# Side-chain recognition between a minibinder and a bacteriocin immunity protein

The target was a bacteriocin immunity protein from Gammaproteobacteria. Its binding site combined acidic helical surfaces with loops offering aromatic side chains and exposed backbone groups.

Target sequence: MKNDEKIIESIFSELFDDNLPRYQNSLTSPIDNNDDVYAKARKALSKLDEQDKTAIFDFFKVVISDTSSTIFGTIDGSHFPPNIDGDFTLTYEDEEIQGSLQDLFIEKAENKGIFN

Starting sequence of the 72-residue minibinder: QRRKRRELERSFRRSVRDILRAGISDEKEFQARLRDTVRLFFLRARARGLLNHEIVRIMSRTVQEAKQEYKQ

Backbone model:
Amino acid sequence: MKNDEKIIESIFSELFDDNLPRYQNSLTSPIDNNDDVYAKARKALSKLDEQDKTAIFDFFKVVISDTSSTIFGTIDGSHFPPNIDGDFTLTYEDEEIQGSLQDLFIEKAENKGIFN
Amino acid sequence: QRRKRRELERSFRRSVRDILRAGISDEKEFQARLRDTVRLFFLRARARGLLNHEIVRIMSRTVQEAKQEYKQ
């Protein structure tokens, strides 16, 4: 497996197989007396039935994917945030891996049905 | 709606193709022209209501291929 594919596969798995389930478990835990962002989200989610909760967590996938894609595209030089005109290089183990990161990432997101 | 998306995509690809045909020898000039084209496309696509992943799908491969062709 090429290094850019390996890194994208690893990051994708961490975001969607590890981090997102941890947020789902945390936000569907019993309501507590805290007043932080997590507690407020738990309270709001507790008012929803299971179908509506699922719809919201499915939309978290879209936000995660779009955010990650923007970062990868900036590094690849296929996306240009305001005032960022220069090019980036990204090196992993003496190999430049920038160029296809966004394309590899969005392809995985589409194949997993994230935007359906 | 789908017709307007295809028109926008076709216009974008034509703009990138024109940059390649211009025979720009200075790589910094090529990058600047490509960057400006990408930024304009992003603004126009957002104004037309395309979602971010739809914009990326149209743009990403085209830009990558253009950079590769320029270096030959």

All structures and binding outcomes described here came from computation, with no experimental measurement behind them.

Initially, binder helix 2 lay against the target loop from H79 to D85, while helix 3 crossed target S78 and the helix bearing Q102, D103, I106 and E110. Each mutant was compared with the parent sequence, the best design up to that point.

## R17Q + N52K + Q68A

Predicted affinity fell sharply with R17Q + N52K + Q68A, and no reliable complex emerged. Binder N52 had only grazed target D66, while binder R17 and Q68 had no lasting target partners, so the contacts did not explain the loss.

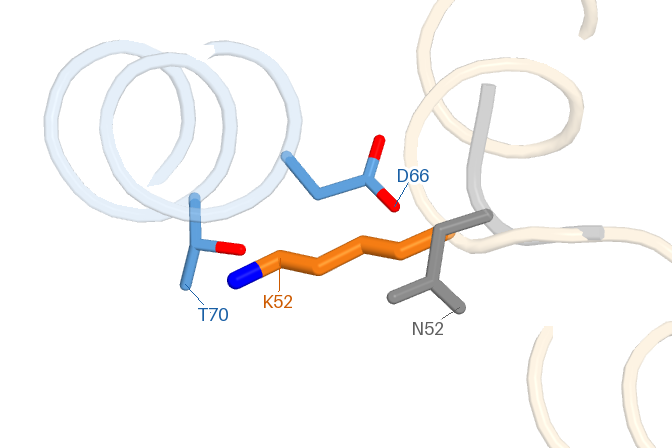
N52K overlaid on the parent pose near target D66 and T70, with the old side chain gray, the new one orange and target residues blue. The close-ups each come from a single predicted structure, whose polar contacts are dashed; the discussion ignores those that don't recur across predictions.

## R35M + V38A + F42Q + R61F

With R35M + V38A + F42Q + R61F, the modelled interface deteriorated severely, leaving the binder's placement uncertain. Binder R35 and R61 had formed salt bridges with target D85 and D103, and binder V38 and F42 had rested against target F80 and H79. Losing positive charge and hydrophobic packing together was a plausible cause.

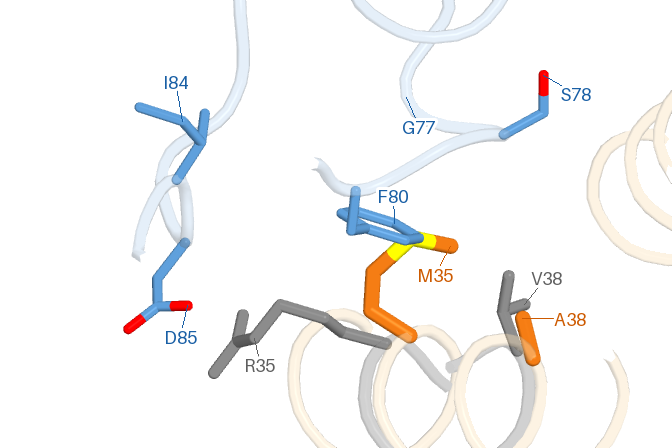
R35M and V38A overlaid on the parent pose beside target S78, F80 and D85.

## Q1N + Q31G + R35P + V56A

Predicted binding was greatly reduced by Q1N + Q31G + R35P + V56A, with no dependable bound arrangement. Binder R35 had engaged target F80 and D85, and binder V56 had met target Q102 and I106, while the other positions were peripheral. Proline and glycine may also have destabilized helix 2, but the effects could not be separated.

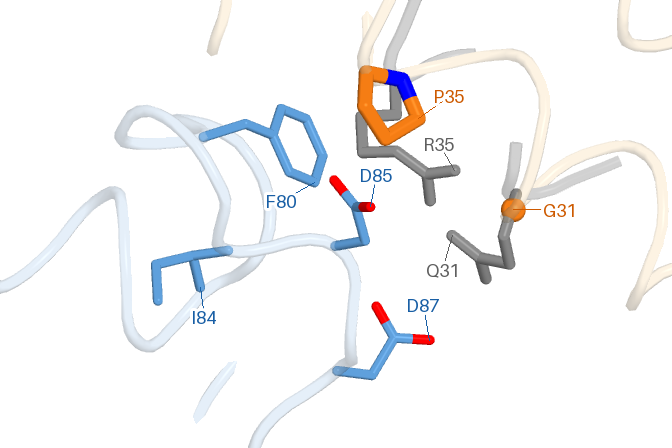
R35P and Q31G superimposed on the parent pose near target F80, D85 and D87.

## V16I + R48L + V56A + S60N

The modelled interface improved with V16I + R48L + V56A + S60N, and this mutant became the parent sequence. In helix 3, binder S60 had scarcely reached target Q102 and D103. The new asparagine hydrogen-bonded to target D76, S78, Q102 and the backbone of D103. Its longer reach and its amide, both a donor and an acceptor, probably suited this polar patch.

Binder A56 kept contact with target Q102 but lost I106, and binder R57 gained packing against target E107. Binder positions 16 and 48 stayed outside the interface. The gain belonged to the substitutions as a group.

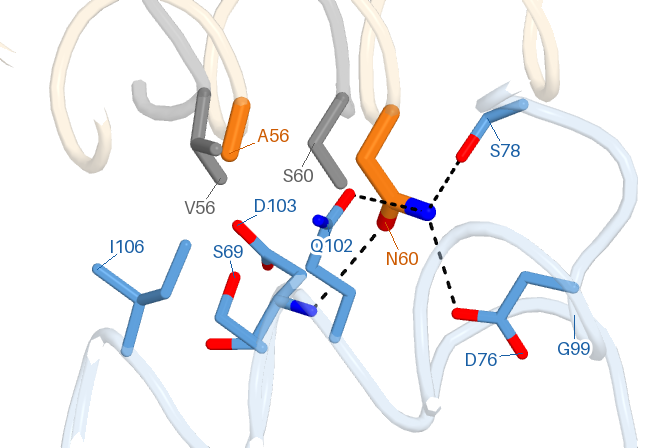
S60N and V56A among target D76, S78, Q102, D103 and I106.

## N52K

Predicted affinity rose strongly with N52K alone, which was carried forward. Like the asparagine before it, this helix 3 lysine lay against target D66, but it added a hydrogen bond to target T70. A long, positive side chain plausibly suited the acidic surroundings.

Binder H53 gained packing against target I106 and E110, and binder N60 exchanged its hydrogen bond to target Q102 for one to the G99 backbone. Binder F42 lost its packing against target H79, and binder K67 its bond to the target G77 backbone. The earlier loss with N52K therefore probably reflected its companion substitutions or the different parent.

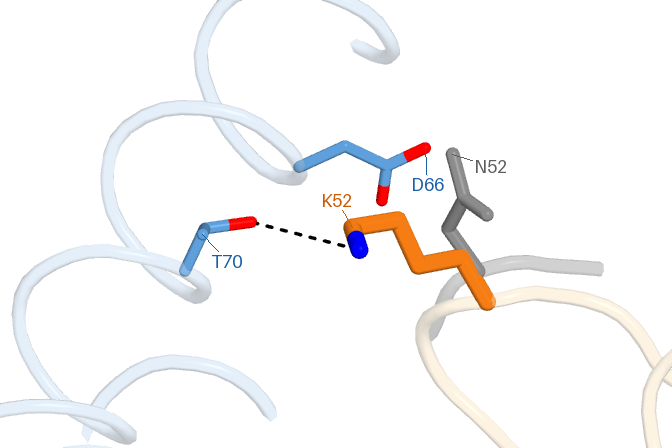
N52K beside target D66 and T70.

## E7G

E7G greatly reduced predicted binding, and the binder could not be placed reliably. Binder E7, in helix 1, had made no persistent target contact, so the interface offered no explanation. Glycine may have weakened the helix.

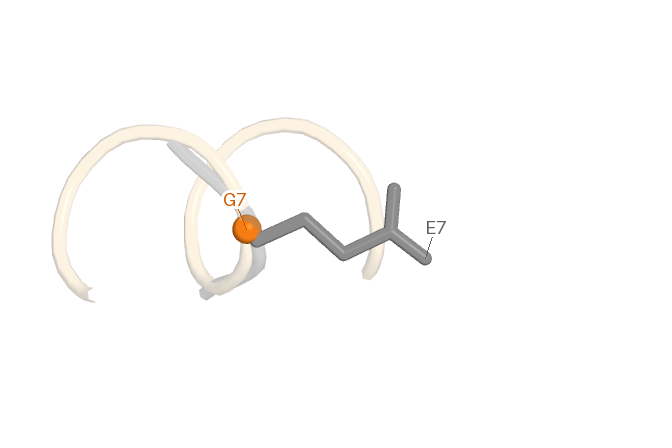
E7G overlaid on the parent pose, with no target residue near enough to draw.

## K71R

Predicted binding was essentially unchanged by K71R, so the parent sequence was kept. Neither side chain engaged the target from this position late in binder helix 3, and the charge was conserved.

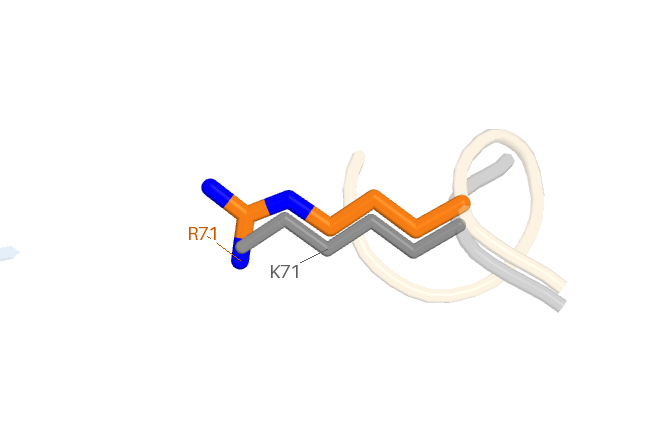
K71R, with no target residue close enough to show.

## S15A + L43A + N60S

For S15A + L43A + N60S, predicted affinity fell steeply. Binder S60 hydrogen-bonded to target Q102 but lacked the asparagine's bonds to target D76, S78 and the G99 and D103 backbones. Binder H53 and R57 also lost packing against target I106. Serine seemed too short to span the patch, although binder positions 15 and 43, outside the interface, could have affected the fold.

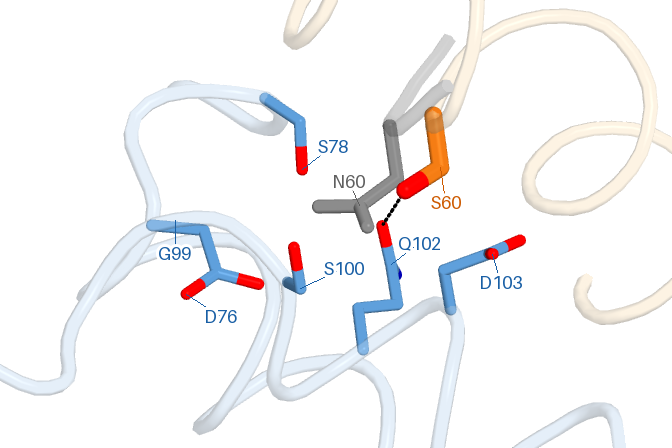
N60S among target D76, S78, G99, Q102 and D103.

## R35K + A56V + R57E

R35K + A56V + R57E made the modelled interface deteriorate badly, with no credible complex remaining. Binder R57 had formed salt bridges with target D103 and E110, which would be expected to repel glutamate. Changing binder R35 beside target F80, or binder A56 beside target Q102, may have added to the cost.

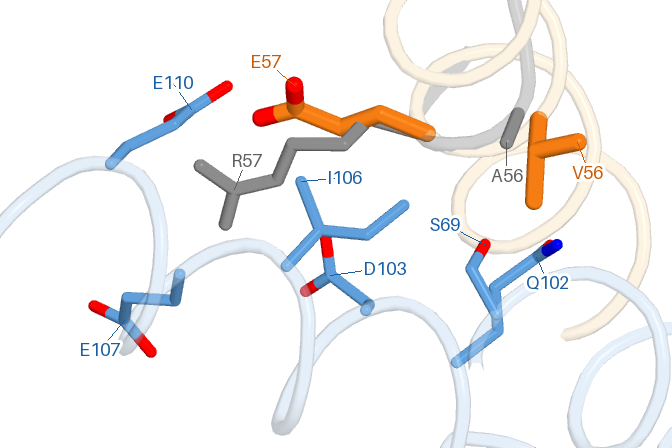
R57E and A56V overlaid on the parent pose near target Q102, D103, I106 and E110.

## R35Y + R57K + N60E + R61N

Predicted binding was much reduced in the R35Y + R57K + N60E + R61N mutant, whose bound position was unresolved. It lost the arginines that had paired with target D85, D103 and E110, and introduced a carboxylate where binder N60 had met target D76. Poorer charge complementarity was a likely explanation.

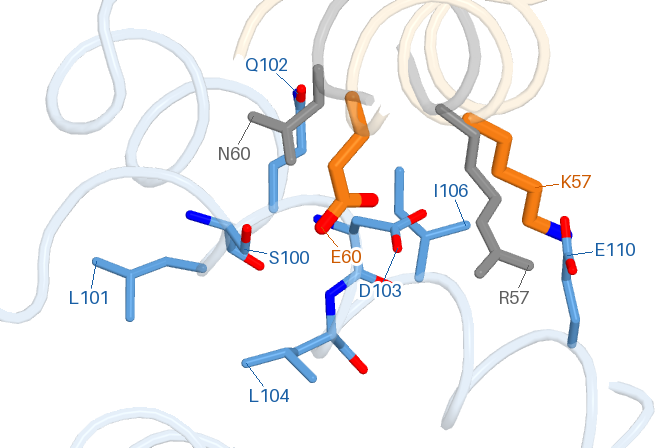
N60E and R57K superimposed on the parent pose near target Q102, D103, I106 and E110.

## R39F

With R39F alone, predicted affinity fell sharply and no trustworthy complex was obtained. From helix 2, binder R39 had rested on target F80, hydrogen-bonded to the P81 and I84 backbones and paired with D85. Phenylalanine could offer packing but none of these polar bonds, suggesting that the loop needed the guanidinium group.

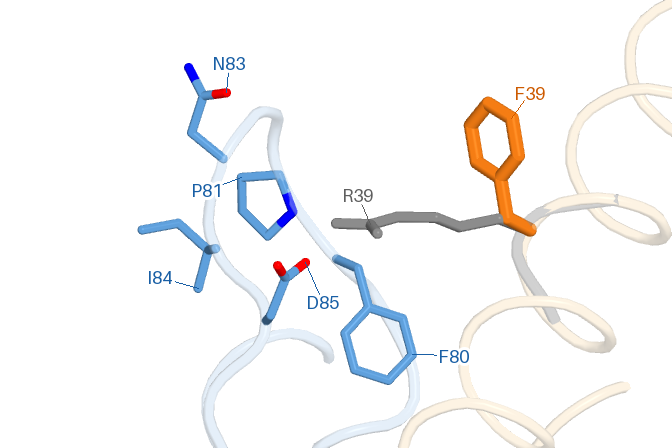
R39F overlaid on the parent pose beside target F80, P81, I84 and D85.

## L8F + K52Y + N60H

The modelled interface deteriorated markedly with L8F + K52Y + N60H. Binder Y52 lay against target D66 and S69 and hydrogen-bonded to Q102 instead of T70. Binder H60 kept bonds to target D76 and the G99 backbone but lost those to S78 and the D103 backbone. Binder position 8 remained out of contact. Although binder R57 gained a salt bridge to target E107, the rings at 52 and 60 may have fitted this polar surface less well.

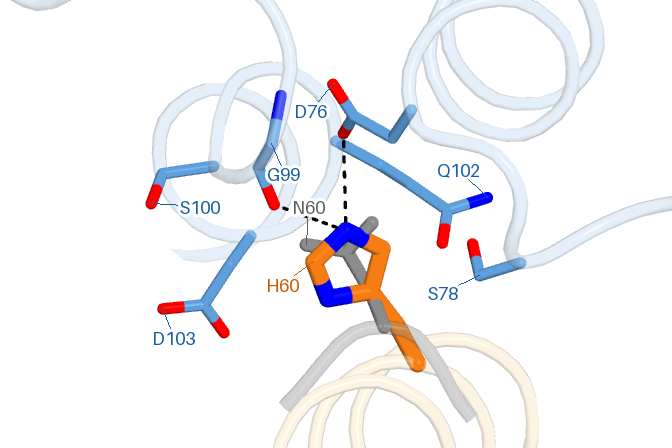
N60H among target D76, S78, G99, Q102 and D103.

## R57E

On its own, R57E greatly reduced predicted binding and left no well-defined complex. Binder R57 had stretched across target I106, E107 and E110 while pairing with D103 and E110. Glutamate was shorter and probably repelled, which could also account for the earlier loss in the mutant containing it.

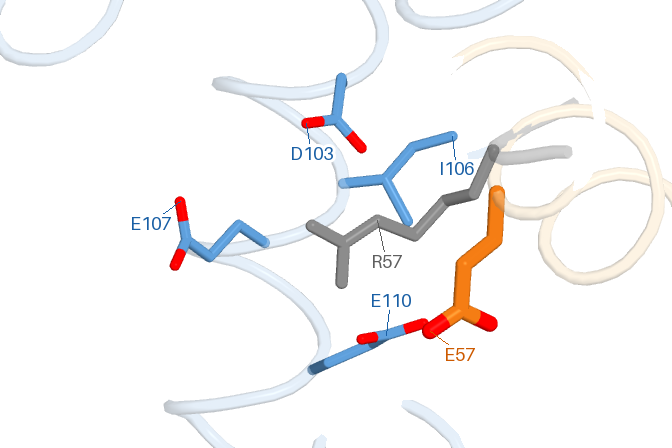
R57E overlaid on the parent pose beside target D103, I106, E107 and E110.

## R35E + R57V + M59L + R61F

Predicted affinity fell far below the parent's with R35E + R57V + M59L + R61F, and docking became uncertain. The binder arginines removed had paired with target D85, D103 and E110, whereas binder M59 had only brushed target S78. Lost attraction, perhaps compounded by repulsion from target D85, was a reasonable interpretation.

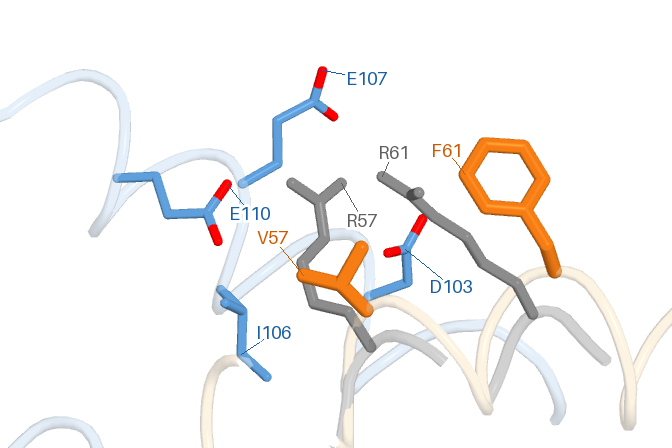
R57V and R61F superimposed on the parent pose near target D103, I106, E107 and E110.

## L8F + Q31G + F42A

Predicted binding was improved by L8F + Q31G + F42A, and all of them entered the parent sequence. Binder F8 made no sustained target contact, binder G31 grazed target D87 as glutamine had, and binder A42 gave up a marginal contact with target H79. Binder R35 lost its salt bridge to target D85, and binder N60 lost its bond to the target G99 backbone and its packing against D103. These contacts did not explain the gain, which may have arisen from how the helices packed together.

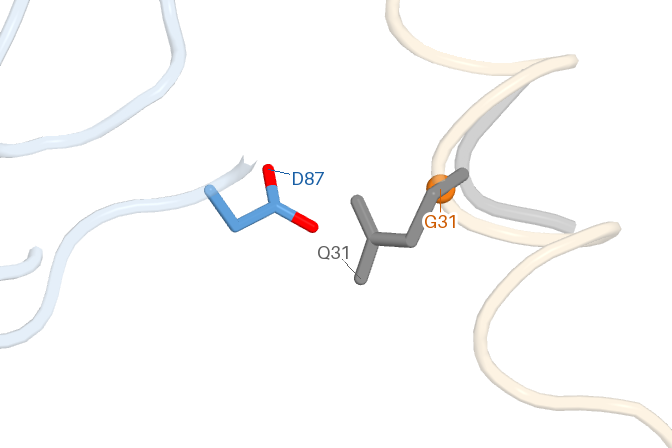
Q31G beside target D87.

## S25T + K52Y + N60S

Under S25T + K52Y + N60S, the modelled interface deteriorated greatly. Binder K52 had by then only skimmed target D66 and T70, whereas tyrosine rested against D66 and hydrogen-bonded to T70. Binder S60, however, kept none of the asparagine's hydrogen bonds, and binder loop position 25 stayed out of contact. New interactions elsewhere apparently did not compensate, consistent with the earlier N60S mutant.

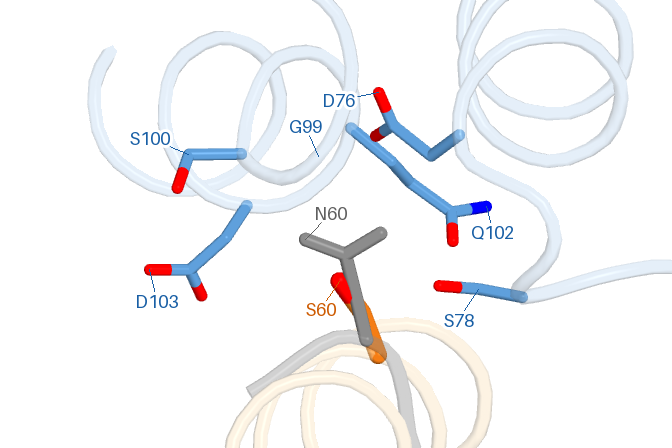
N60S near target D76, S78, Q102 and D103.

## A56N + R57K + Q64S + K67L

A56N + R57K + Q64S + K67L, all in helix 3, caused a large fall in predicted affinity and gave no reliable binding mode. Leucine could not reproduce the bond from binder K67 to the target D76 backbone, and lysine may have bridged target D103 and E110 less well than binder R57. Binder Q64 had met target G99, and binder A56 had lain near target Q102, so several causes were possible.

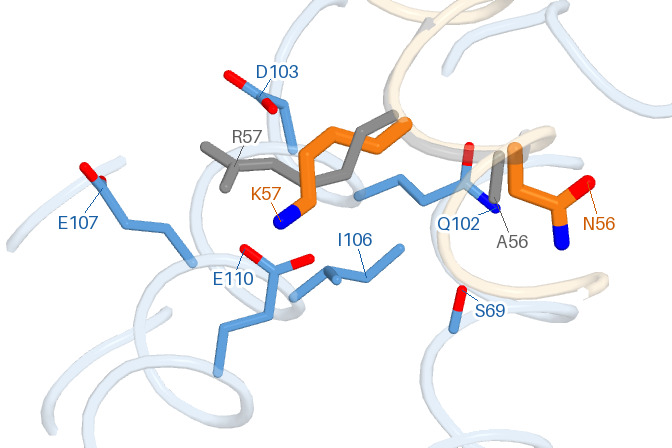
R57K and A56N overlaid on the parent pose near target S69, Q102, D103, I106 and E110.

## N60Y

Predicted binding was severely reduced by N60Y alone, with no convincing placement on the target. Binder N60 had hydrogen-bonded to target D76, S78 and the D103 backbone. Tyrosine was probably too bulky for this space and unable to match the amide's geometry.

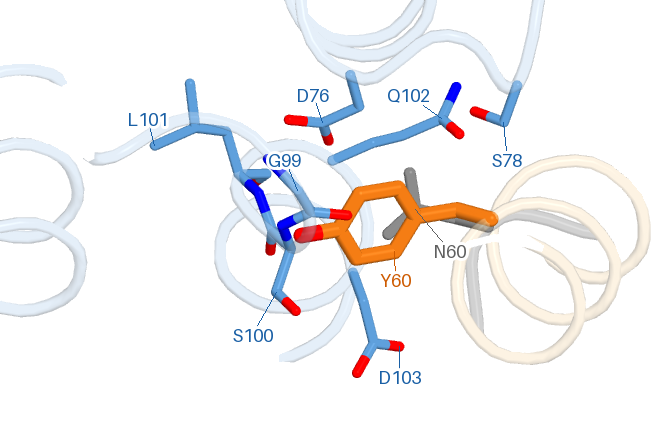
N60Y superimposed on the parent pose among target D76, S78, Q102 and D103.

## The final design

The best design carried L8F + V16I + Q31G + F42A + R48L + N52K + V56A + S60N. Its predicted binding was greatly improved over the start, and its interface was modelled with confidence.

Final sequence: QRRKRREFERSFRRSIRDILRAGISDEKEFGARLRDTVRLFALRARALGLLKHEIARIMNRTVQEAKQEYKQ

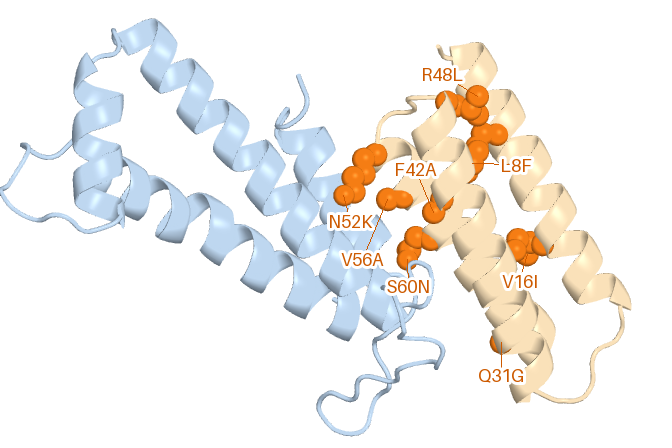
The final complex, with the target pale blue, the binder pale orange and side chains that differ from the start as orange spheres.

## What the predictions favored

The predictions favored positive side chains facing the target's acids, with a compact amide at binder position 60 to bond with target D76, S78 and the D103 backbone. Single substitutions supported binder N60, R39 against the target F80 to D85 loop, and binder R57 between target D103 and E110. Lysine was preferred to asparagine at binder position 52, although its final contacts were slight.

Binder R35 and V38 covered target F80, and binder R61 paired with target D103, but these were changed only in combination. Binder H53, V63, Q64 and K67 completed the interface without being tested individually. An aromatic residue at binder position 42 was dispensable in the final combination.

The clearest things to avoid in the binder were an acid at 57, phenylalanine at 39, tyrosine at 60 and glycine at 7. Every mutant that replaced N60 or an interface arginine had much lower predicted affinity.